The starting design was an 84-residue helical minibinder set against a diguanylate cyclase from Hyphomicrobiales. All structures and outcomes here were computed, not measured, so real binding may differ.

Target sequence: MPSHLDPFAAALHEEERKRLGLSETEIVELATAFRRFGFWRLDLGSGLFFASREIFEIFGMPFTEGPMNLIEVTSKIHPEDLAILMETFERSSSQRLGYHNTYRVRQETGYKLVRSVAKYRDKPESDAGEIVGITYECLDSWQPVTFSDD

Starting sequence: DAQEDAILFFFKRNPKGLVNQLRYTLEAAAAKRAAGDPNAPPDDQIYEIKRMLRRIAKELGYDDEEGEAEIRELQDLADEVLAQ

The predicted pose of the binder on its target:
């Protein structure tokens, strides 16, 4: 059997975080800084998908507080990437796995790269669970220095 | 259609979830068109929803008496949206 590292090893990260004097809030601020970042939730029972404002911005969709229009979201994903993305969602839901992927999202001209990181989460008092995740735009591999007041 | 295939594949074990998704989309479309919202889904998207509803019944087995009634209800709602 290969080694099974938990990609969400919060206990290990918590010890090192505390040793370095960083709060959970500071880690989130740093991890999400200087890029368009959003978070989302798919309720596996109802089939409804909810997302933060930046997810709508990443997909070029007008914001709504209700469920996100799945047909419109999937229409923004490069056709070559869509089947694998949906297979990944299906496997995550059926096998209760975390995952990550990088895929192309349509913009005014051409495509941009985005990355999603997600995991399965049980819901207390529900037979169905949910998938929760983050999505952010991948920046160019070469970047000039940027400061927070720029 | 590759988009429809991918969506149906994901919901193959929860066709009710896809029905819920399409219902919410149709209800939101109706409300937006009634309000004159320029972001309301276009007719092409409503026709796509109607096509997906037929595929849910046929390909995902959503065709018992209650499922067929729900599909007919949503087809009627889609037609109402198109008439707006």
């Amino acid at each position: 059997m290969p080694s099974h590292l938990d990609p969400f090893a919060a206990a290990l990260h918590e010890e090192e975080r505390k040793r370095l004097g960083l709060s959970e809030t500071e880690i989130v601020e740093l991890a999400t800084a200087f890029r368009r970042f959003g978070f989302w939730r798919l309720d596996l029972g109802s089939g409804l998908f909810f997302a933060s404002r930046e997810i709508f911005e990443i997909f070029g969709m007008p914001f709504t507080e209700g469920p996100m229009n799945l047909i419109e979201v999937t229409s923004k994903i490069h056709p070559e990437d869509l089947a694998i993305l949906m297979e990944t969602f299906e496997r995550s839901s059926s096998q209760r796995l975390g995952y990550h992927n990088t895929y192309r999202v349509r913009q005014e001209t051409g495509y941009k790269l985005v990355r999603s990181v997600a995991k399965y989460r049980d819901k207390p008092e529900s037979d169905a669970g949910e998938i929760v995740g983050i999505t952010y735009e991948c920046l160019d591999s070469w970047q000039p220095v940027t400061f927070s007041d720029d | 259609d590759a988009q429809e295939d991918a969506i149906l594949f994901f919901f193959k074990r929860n066709p009710k979830g896809l029905v819920n998704q399409l219902r919410y989309t149709l209800e939101a479309a109706a409300a937006k068109r009634a309000a004159g919202d320029p972001n309301a889904p276009p007719d092409d998207q409503i026709y796509e929803i109607k096509r997906m509803l037929r595929r849910i019944a046929k390909e995902l087995g959503y065709d018992d008496e209650e499922g067929e009634a729900e599909i007919r209800e949503l087809q009627d709602l889609a037609d109402e949206v198109l008439a707006q």

The binder's first helix lay across a largely hydrophobic target surface that included Leu82, Met86 and Phe89, and the following loop reached the target's Glu90. Its second helix ran past the target's Ser46 and Leu70, while its third met the target's Asn69 and Ile71. This design was the initial running best, the parent and benchmark for each mutant until replaced.

The first mutant made G17Y and T25Y in the second helix, where Gly17 had grazed target residues 45–47 and Thr25 the target's Asn69. It was predicted to bind far more weakly. Both tyrosines found hydrogen bonds, but the binder shifted and its Gln3 lost its bonds to the target. A large ring probably did not fit where glycine had been.

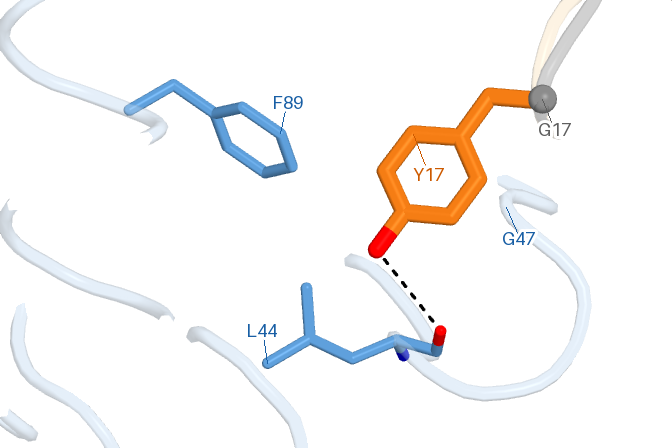
G17Y near target Leu44, Gly47 and Phe89, with the old binder overlaid on the new pose (old side chain gray, new orange, target residues blue). In every panel, a dashed line is a polar contact in that particular model; the text goes by what most predictions agree on, which may be fewer bonds.

Next came Q3Y, F9H and I49Y. In the first helix, Gln3 had hydrogen-bonded to the target's Thr74 and Ile71 backbone, and Phe9 had rested on target Glu87 and Glu90; in the third, Ile49 had touched target Ile71. A weaker binder was expected. Tyr3 only leaned on target Ser75 and His9 made little contact, losses that Tyr49's new bond to target Asn69 apparently could not repay.

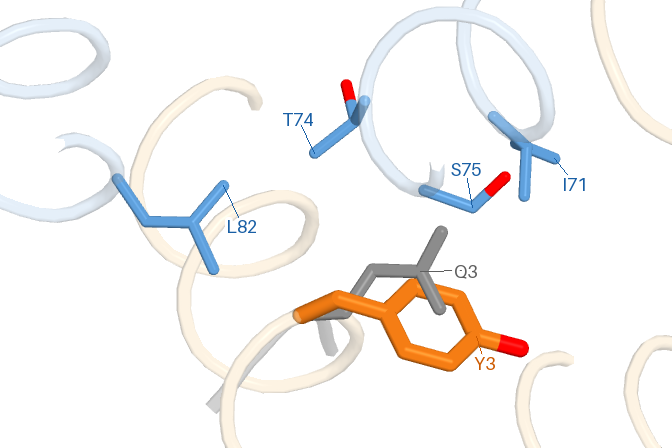
Q3Y beside target Ile71, Thr74, Ser75 and Leu82.

F9H was then combined with N20Y and Y24R. In the second helix, Asn20 had bonded to the backbone of target Ser46, and Tyr24 had covered target Gly66 and Pro67. The trio was predicted to destabilize the complex greatly. No reliable pose emerged, leaving the cause open.

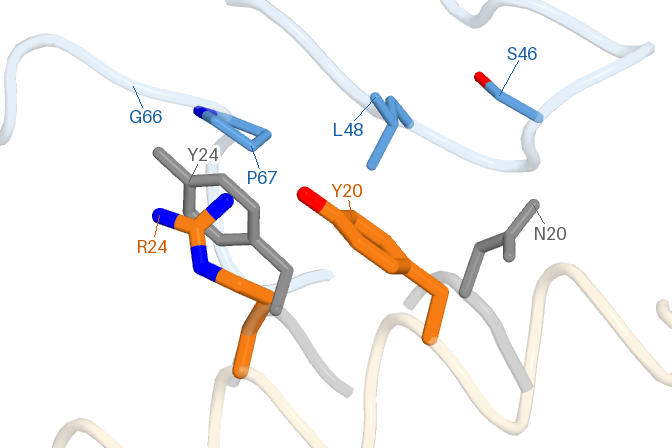
Y24R and N20Y with target Ser46, Leu48, Gly66 and Pro67.

Q3F, Y24L and Q45N revisited Gln3 and Tyr24 and shortened third-helix Gln45, which had bonded to target Asn69 and touched Ile71. Binding was predicted to weaken. Leu24 still met target Pro67, but Phe3 offered packing without hydrogen bonds, and Asn45 seemed too short to reach the target.

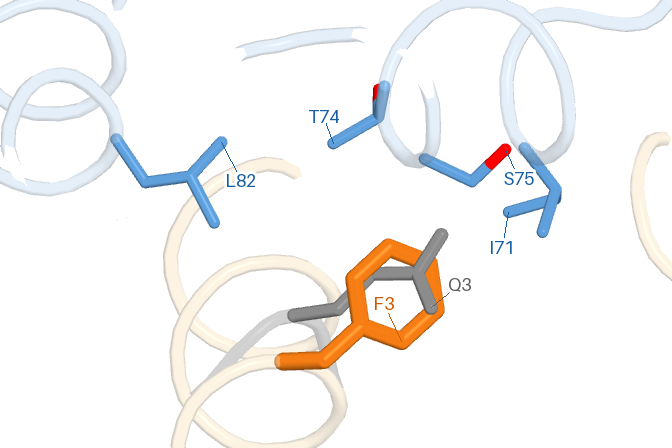
Q3F among target Ile71, Thr74, Ser75 and Leu82.

A6N and F10V changed the first helix, where Ala6 had sat against target Leu82 and Met86, and Phe10 against target Leu42, Met86, Phe89 and Glu90. This mutant was expected to be a much weaker binder. Its placement was uncertain, but adding a polar group and removing a ring would both plausibly suit that greasy surface poorly.

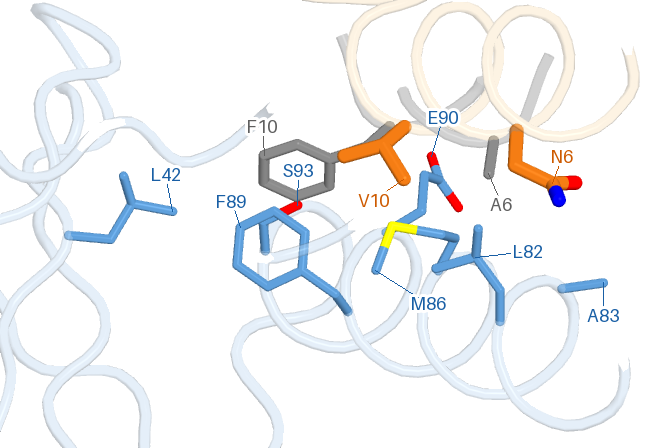
F10V and A6N with target Leu42, Leu82, Met86, Phe89 and their neighbors.

Q3N shortened the hydrogen-bonding Gln3, while G17Q enlarged the glycine beside target residues 45–47. Far weaker binding was predicted. Without a dependable pose, lost reach at position 3 and crowding at 17 remained conjectures.

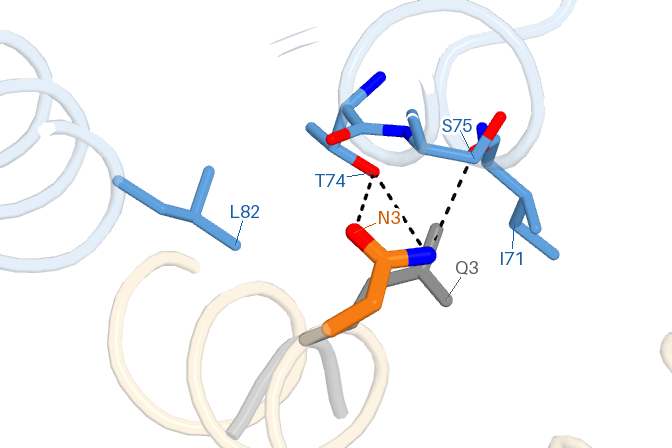
Q3N near target Ile71, Thr74, Ser75 and Leu82.

G17A put a methyl group at that same glycine, and N14R replaced a loop asparagine that had bonded to the backbone of target Leu44 and Gly45. Predicted binding was essentially unchanged. Arg14 gave up those bonds, and Ala17 brushed target residues 44–47. Alanine apparently fitted here, and Asn14's bonds were either dispensable or compensated.

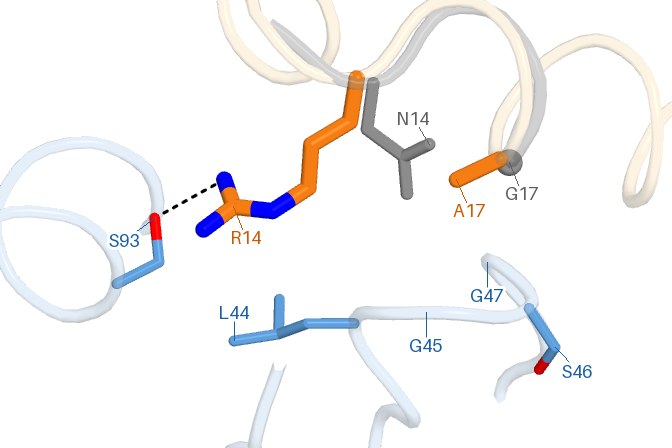
N14R and G17A beside target Leu44, Gly45, Ser46, Gly47 and Ser93.

I7L, F9H and F11T all fell in the first helix. Ile7 had skimmed target Leu70 and Thr74, Phe9 had lain on the target's glutamates, and Phe11 on target Gly47 and Leu70. The mutant was predicted to bind much more weakly. Leu7 settled against target Leu70, but His9 and Thr11 held no lasting contact, suggesting that the phenylalanines' broad nonpolar faces were missed.

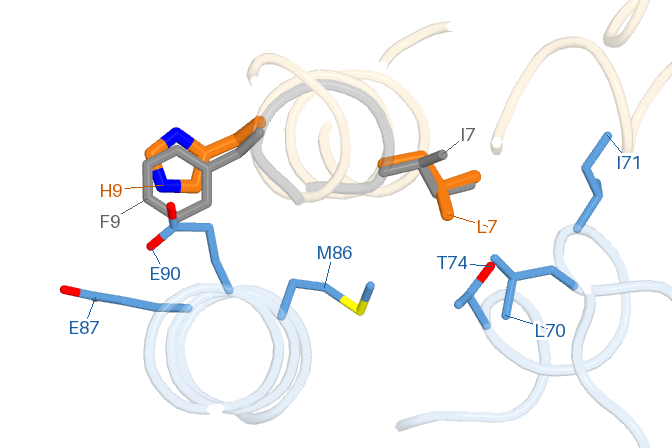
I7L and F9H with target Leu70, Ile71, Thr74, Met86, Glu87 and Glu90.

F11R put a charge in place of the ring on target Gly47 and Leu70, and Y24F removed the hydroxyl from the ring over target Pro67. Together they were predicted to destabilize the complex severely. The binder could not be placed with confidence; arginine at a nonpolar contact was the likelier, though unproven, cause.

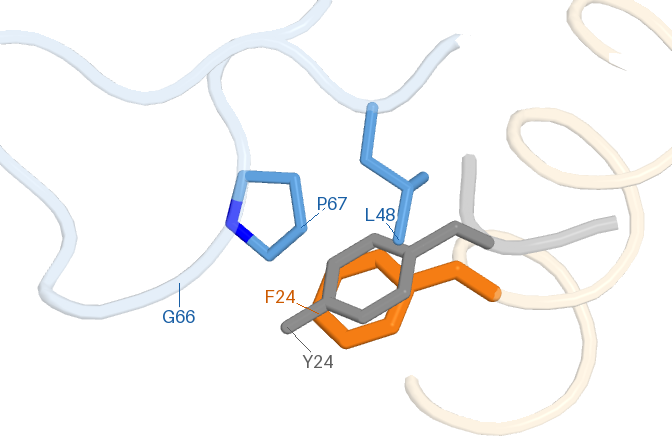
Y24F near target Leu48, Gly66 and Pro67.

K12E, R13P and N20R followed. In the binder's loop, Lys12 had touched target Glu90 and Arg13 had formed a salt bridge with it, while Asn20 had bonded to target Ser46. A far weaker binder was expected. Arg20 bonded to the backbone of target Gly45 and Ser46, but Glu12 and Pro13 lost touch with the target. Trading positive charges for a negative one beside a glutamate probably hurt, and proline may have distorted the loop.

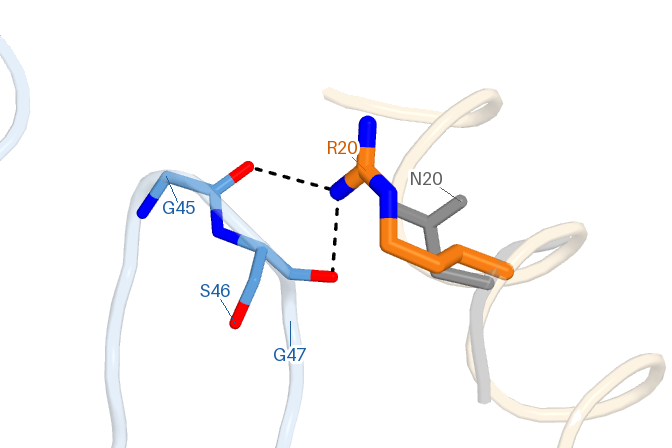
N20R with target Gly45, Ser46 and Gly47.

K12M, Q45H and I49T altered the lysine on target Glu90 and the third-helix residues facing target Asn69 and Ile71. Predicted binding fell steeply. Met12 scarcely met Glu90, His45 and Thr49 made no steady contact, and the binder's Met52 also left Ile71. The third helix had seemingly lost its hold.

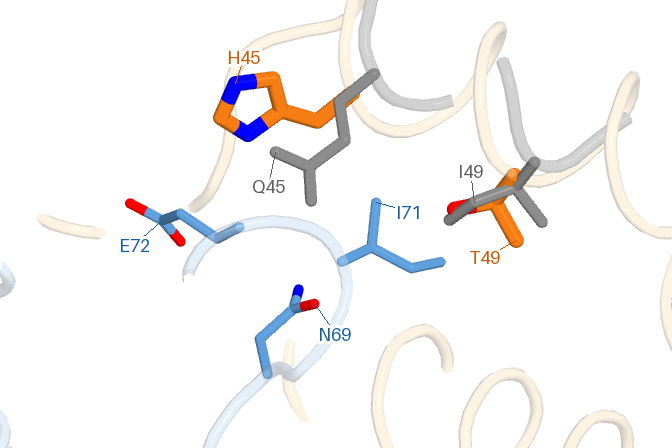
Q45H and I49T near target Asn69, Ile71 and Glu72.

L22F enlarged a second-helix residue that had just reached target Ile71, and Q45S replaced the glutamine bonded to target Asn69. The pair was predicted to bind more weakly. Phe22 rested on Ile71, but the binder's Ile49 left it and Ser45 made no steady contact. Serine, like asparagine and histidine, seemed to lack glutamine's reach.

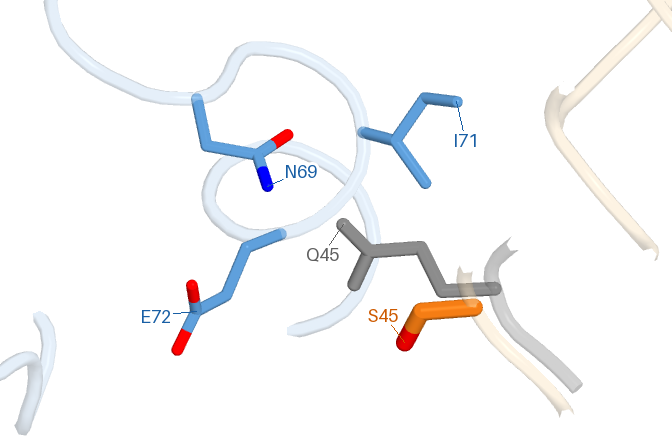
Q45S beside target Asn69, Ile71 and Glu72.

Q21M and Y24H both lay in the second helix. Gln21 had bonded to the backbone of target Met68 and touched Leu70, and Tyr24 had covered target Gly66 and Pro67. This mutant was expected to be a stronger binder and became the running best. Met21 kept the Leu70 contact without the hydrogen bond, and His24 lay against target Leu48. Methionine may suit its leucine neighbor better than an amide did, though neither mutation was tested alone.

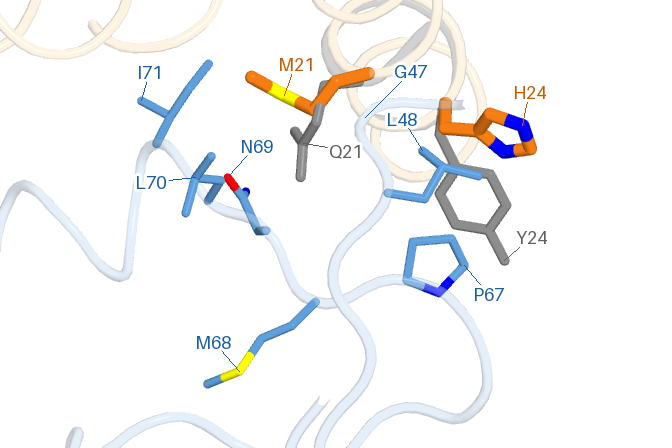
Q21M and Y24H among target Gly47, Leu48 and residues Pro67 to Ile71.

On that background came K12R, at the lysine touching target Glu90, with A34K and D76R, in the second and fourth helices and without steady target contacts. Predicted stability hardly moved, so the running best stood. Arg12 added a salt bridge to Glu90, perhaps of little value with the binder's Arg13 already paired there. Lys34 and Arg76 stayed clear of the target.

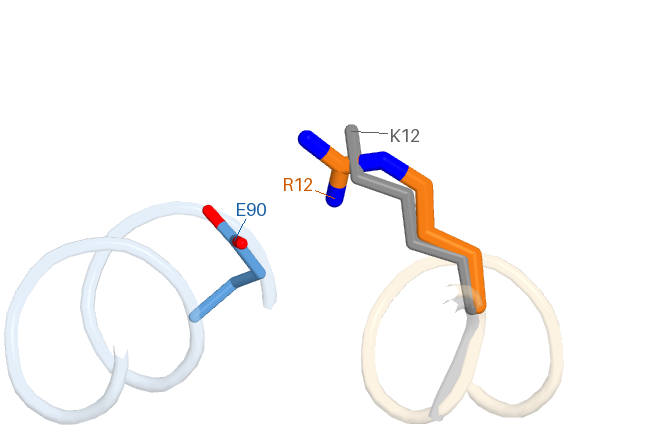
K12R beside target Glu90.

A2L, L22F and E48D changed peripheral positions: Ala2 had grazed target Leu82, while Leu22 and third-helix Glu48 had grazed target Ile71. They were predicted to destabilize the complex. Leu2 brushed target Pro79 and Leu82, Phe22 again met Ile71, and Asp48 lost contact. These contacts did not clearly explain the result, though both mutants carrying L22F had fallen behind.

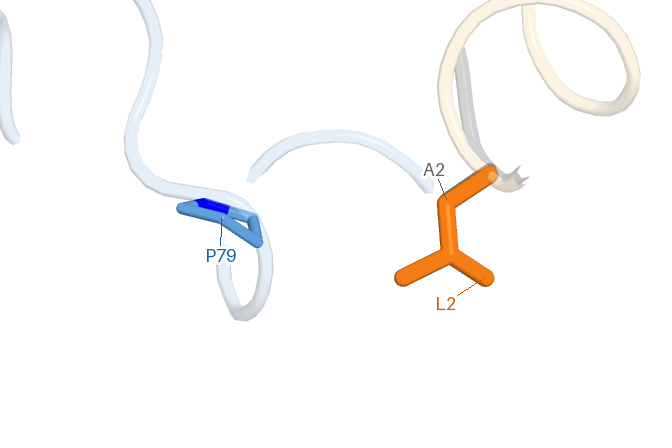
A2L near target Pro79.

G17A returned with Y47H and E48Q. Gly17 had skirted target residues 45–47; in the third helix, Tyr47 had made no steady contact and Glu48 had only brushed target Ile71. Predicted to bind more tightly, this mutant became the running best. Ala17 and Gln48 touched the target lightly, and His47 stayed off it. The binder's Met21 gained target Gly47, while its Phe11 lost target Leu70. The contacts left the gain unexplained, although alanine may have steadied the helix and removing a negative charge may have helped near target Glu72.

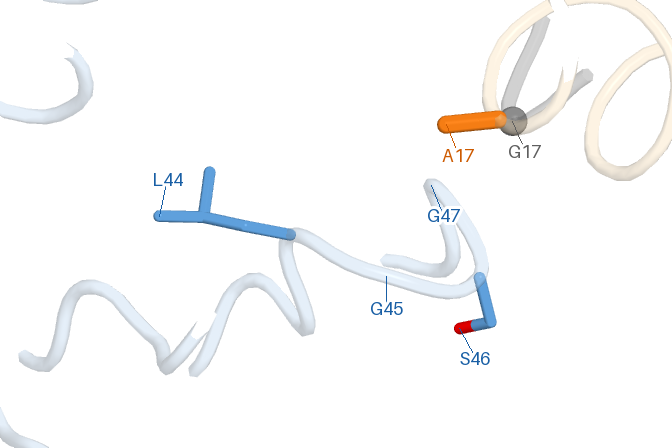
G17A against target Leu44, Gly45, Ser46 and Gly47.

The best design overall thus carried G17A, Q21M, Y24H, Y47H and E48Q. It had a confidently modelled interface and was expected to be a stronger binder than the start.

Final sequence: DAQEDAILFFFKRNPKALVNMLRHTLEAAAAKRAAGDPNAPPDDQIHQIKRMLRRIAKELGYDDEEGEAEIRELQDLADEVLAQ

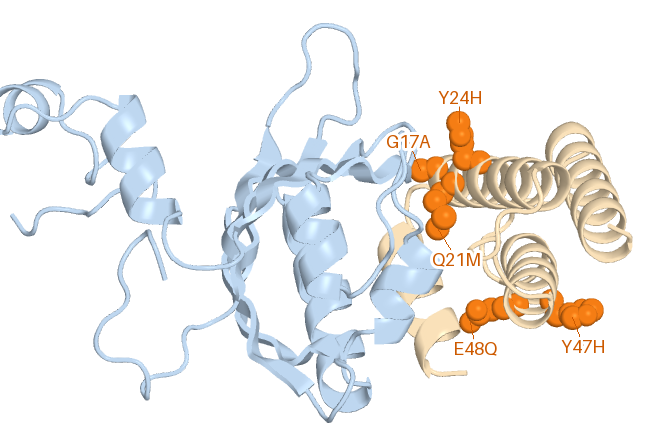
The final complex, with the target pale blue, the binder pale orange and mutated side chains as orange spheres.

Because mutations always came in groups, the lessons for single positions are inferences. The predictions favored a nonpolar first-helix face, with Ala6 and Phe10 on the target's Leu82, Met86 and Phe89 patch, flanked by the binder's Phe9 and Phe11. They favored glutamine at binder positions 3 and 45, long enough to hydrogen-bond to target Thr74 and Asn69, and positive charge at binder positions 12 and 13, facing target Glu90. In the second helix, they favored glycine or alanine at 17, Asn20 against the target's backbone, and Met21 with His24 against target Leu70 and Leu48. The changes to avoid were bulk at binder position 17, polar replacements on the first helix's nonpolar face, and rings or shorter side chains in place of Gln3 and Gln45.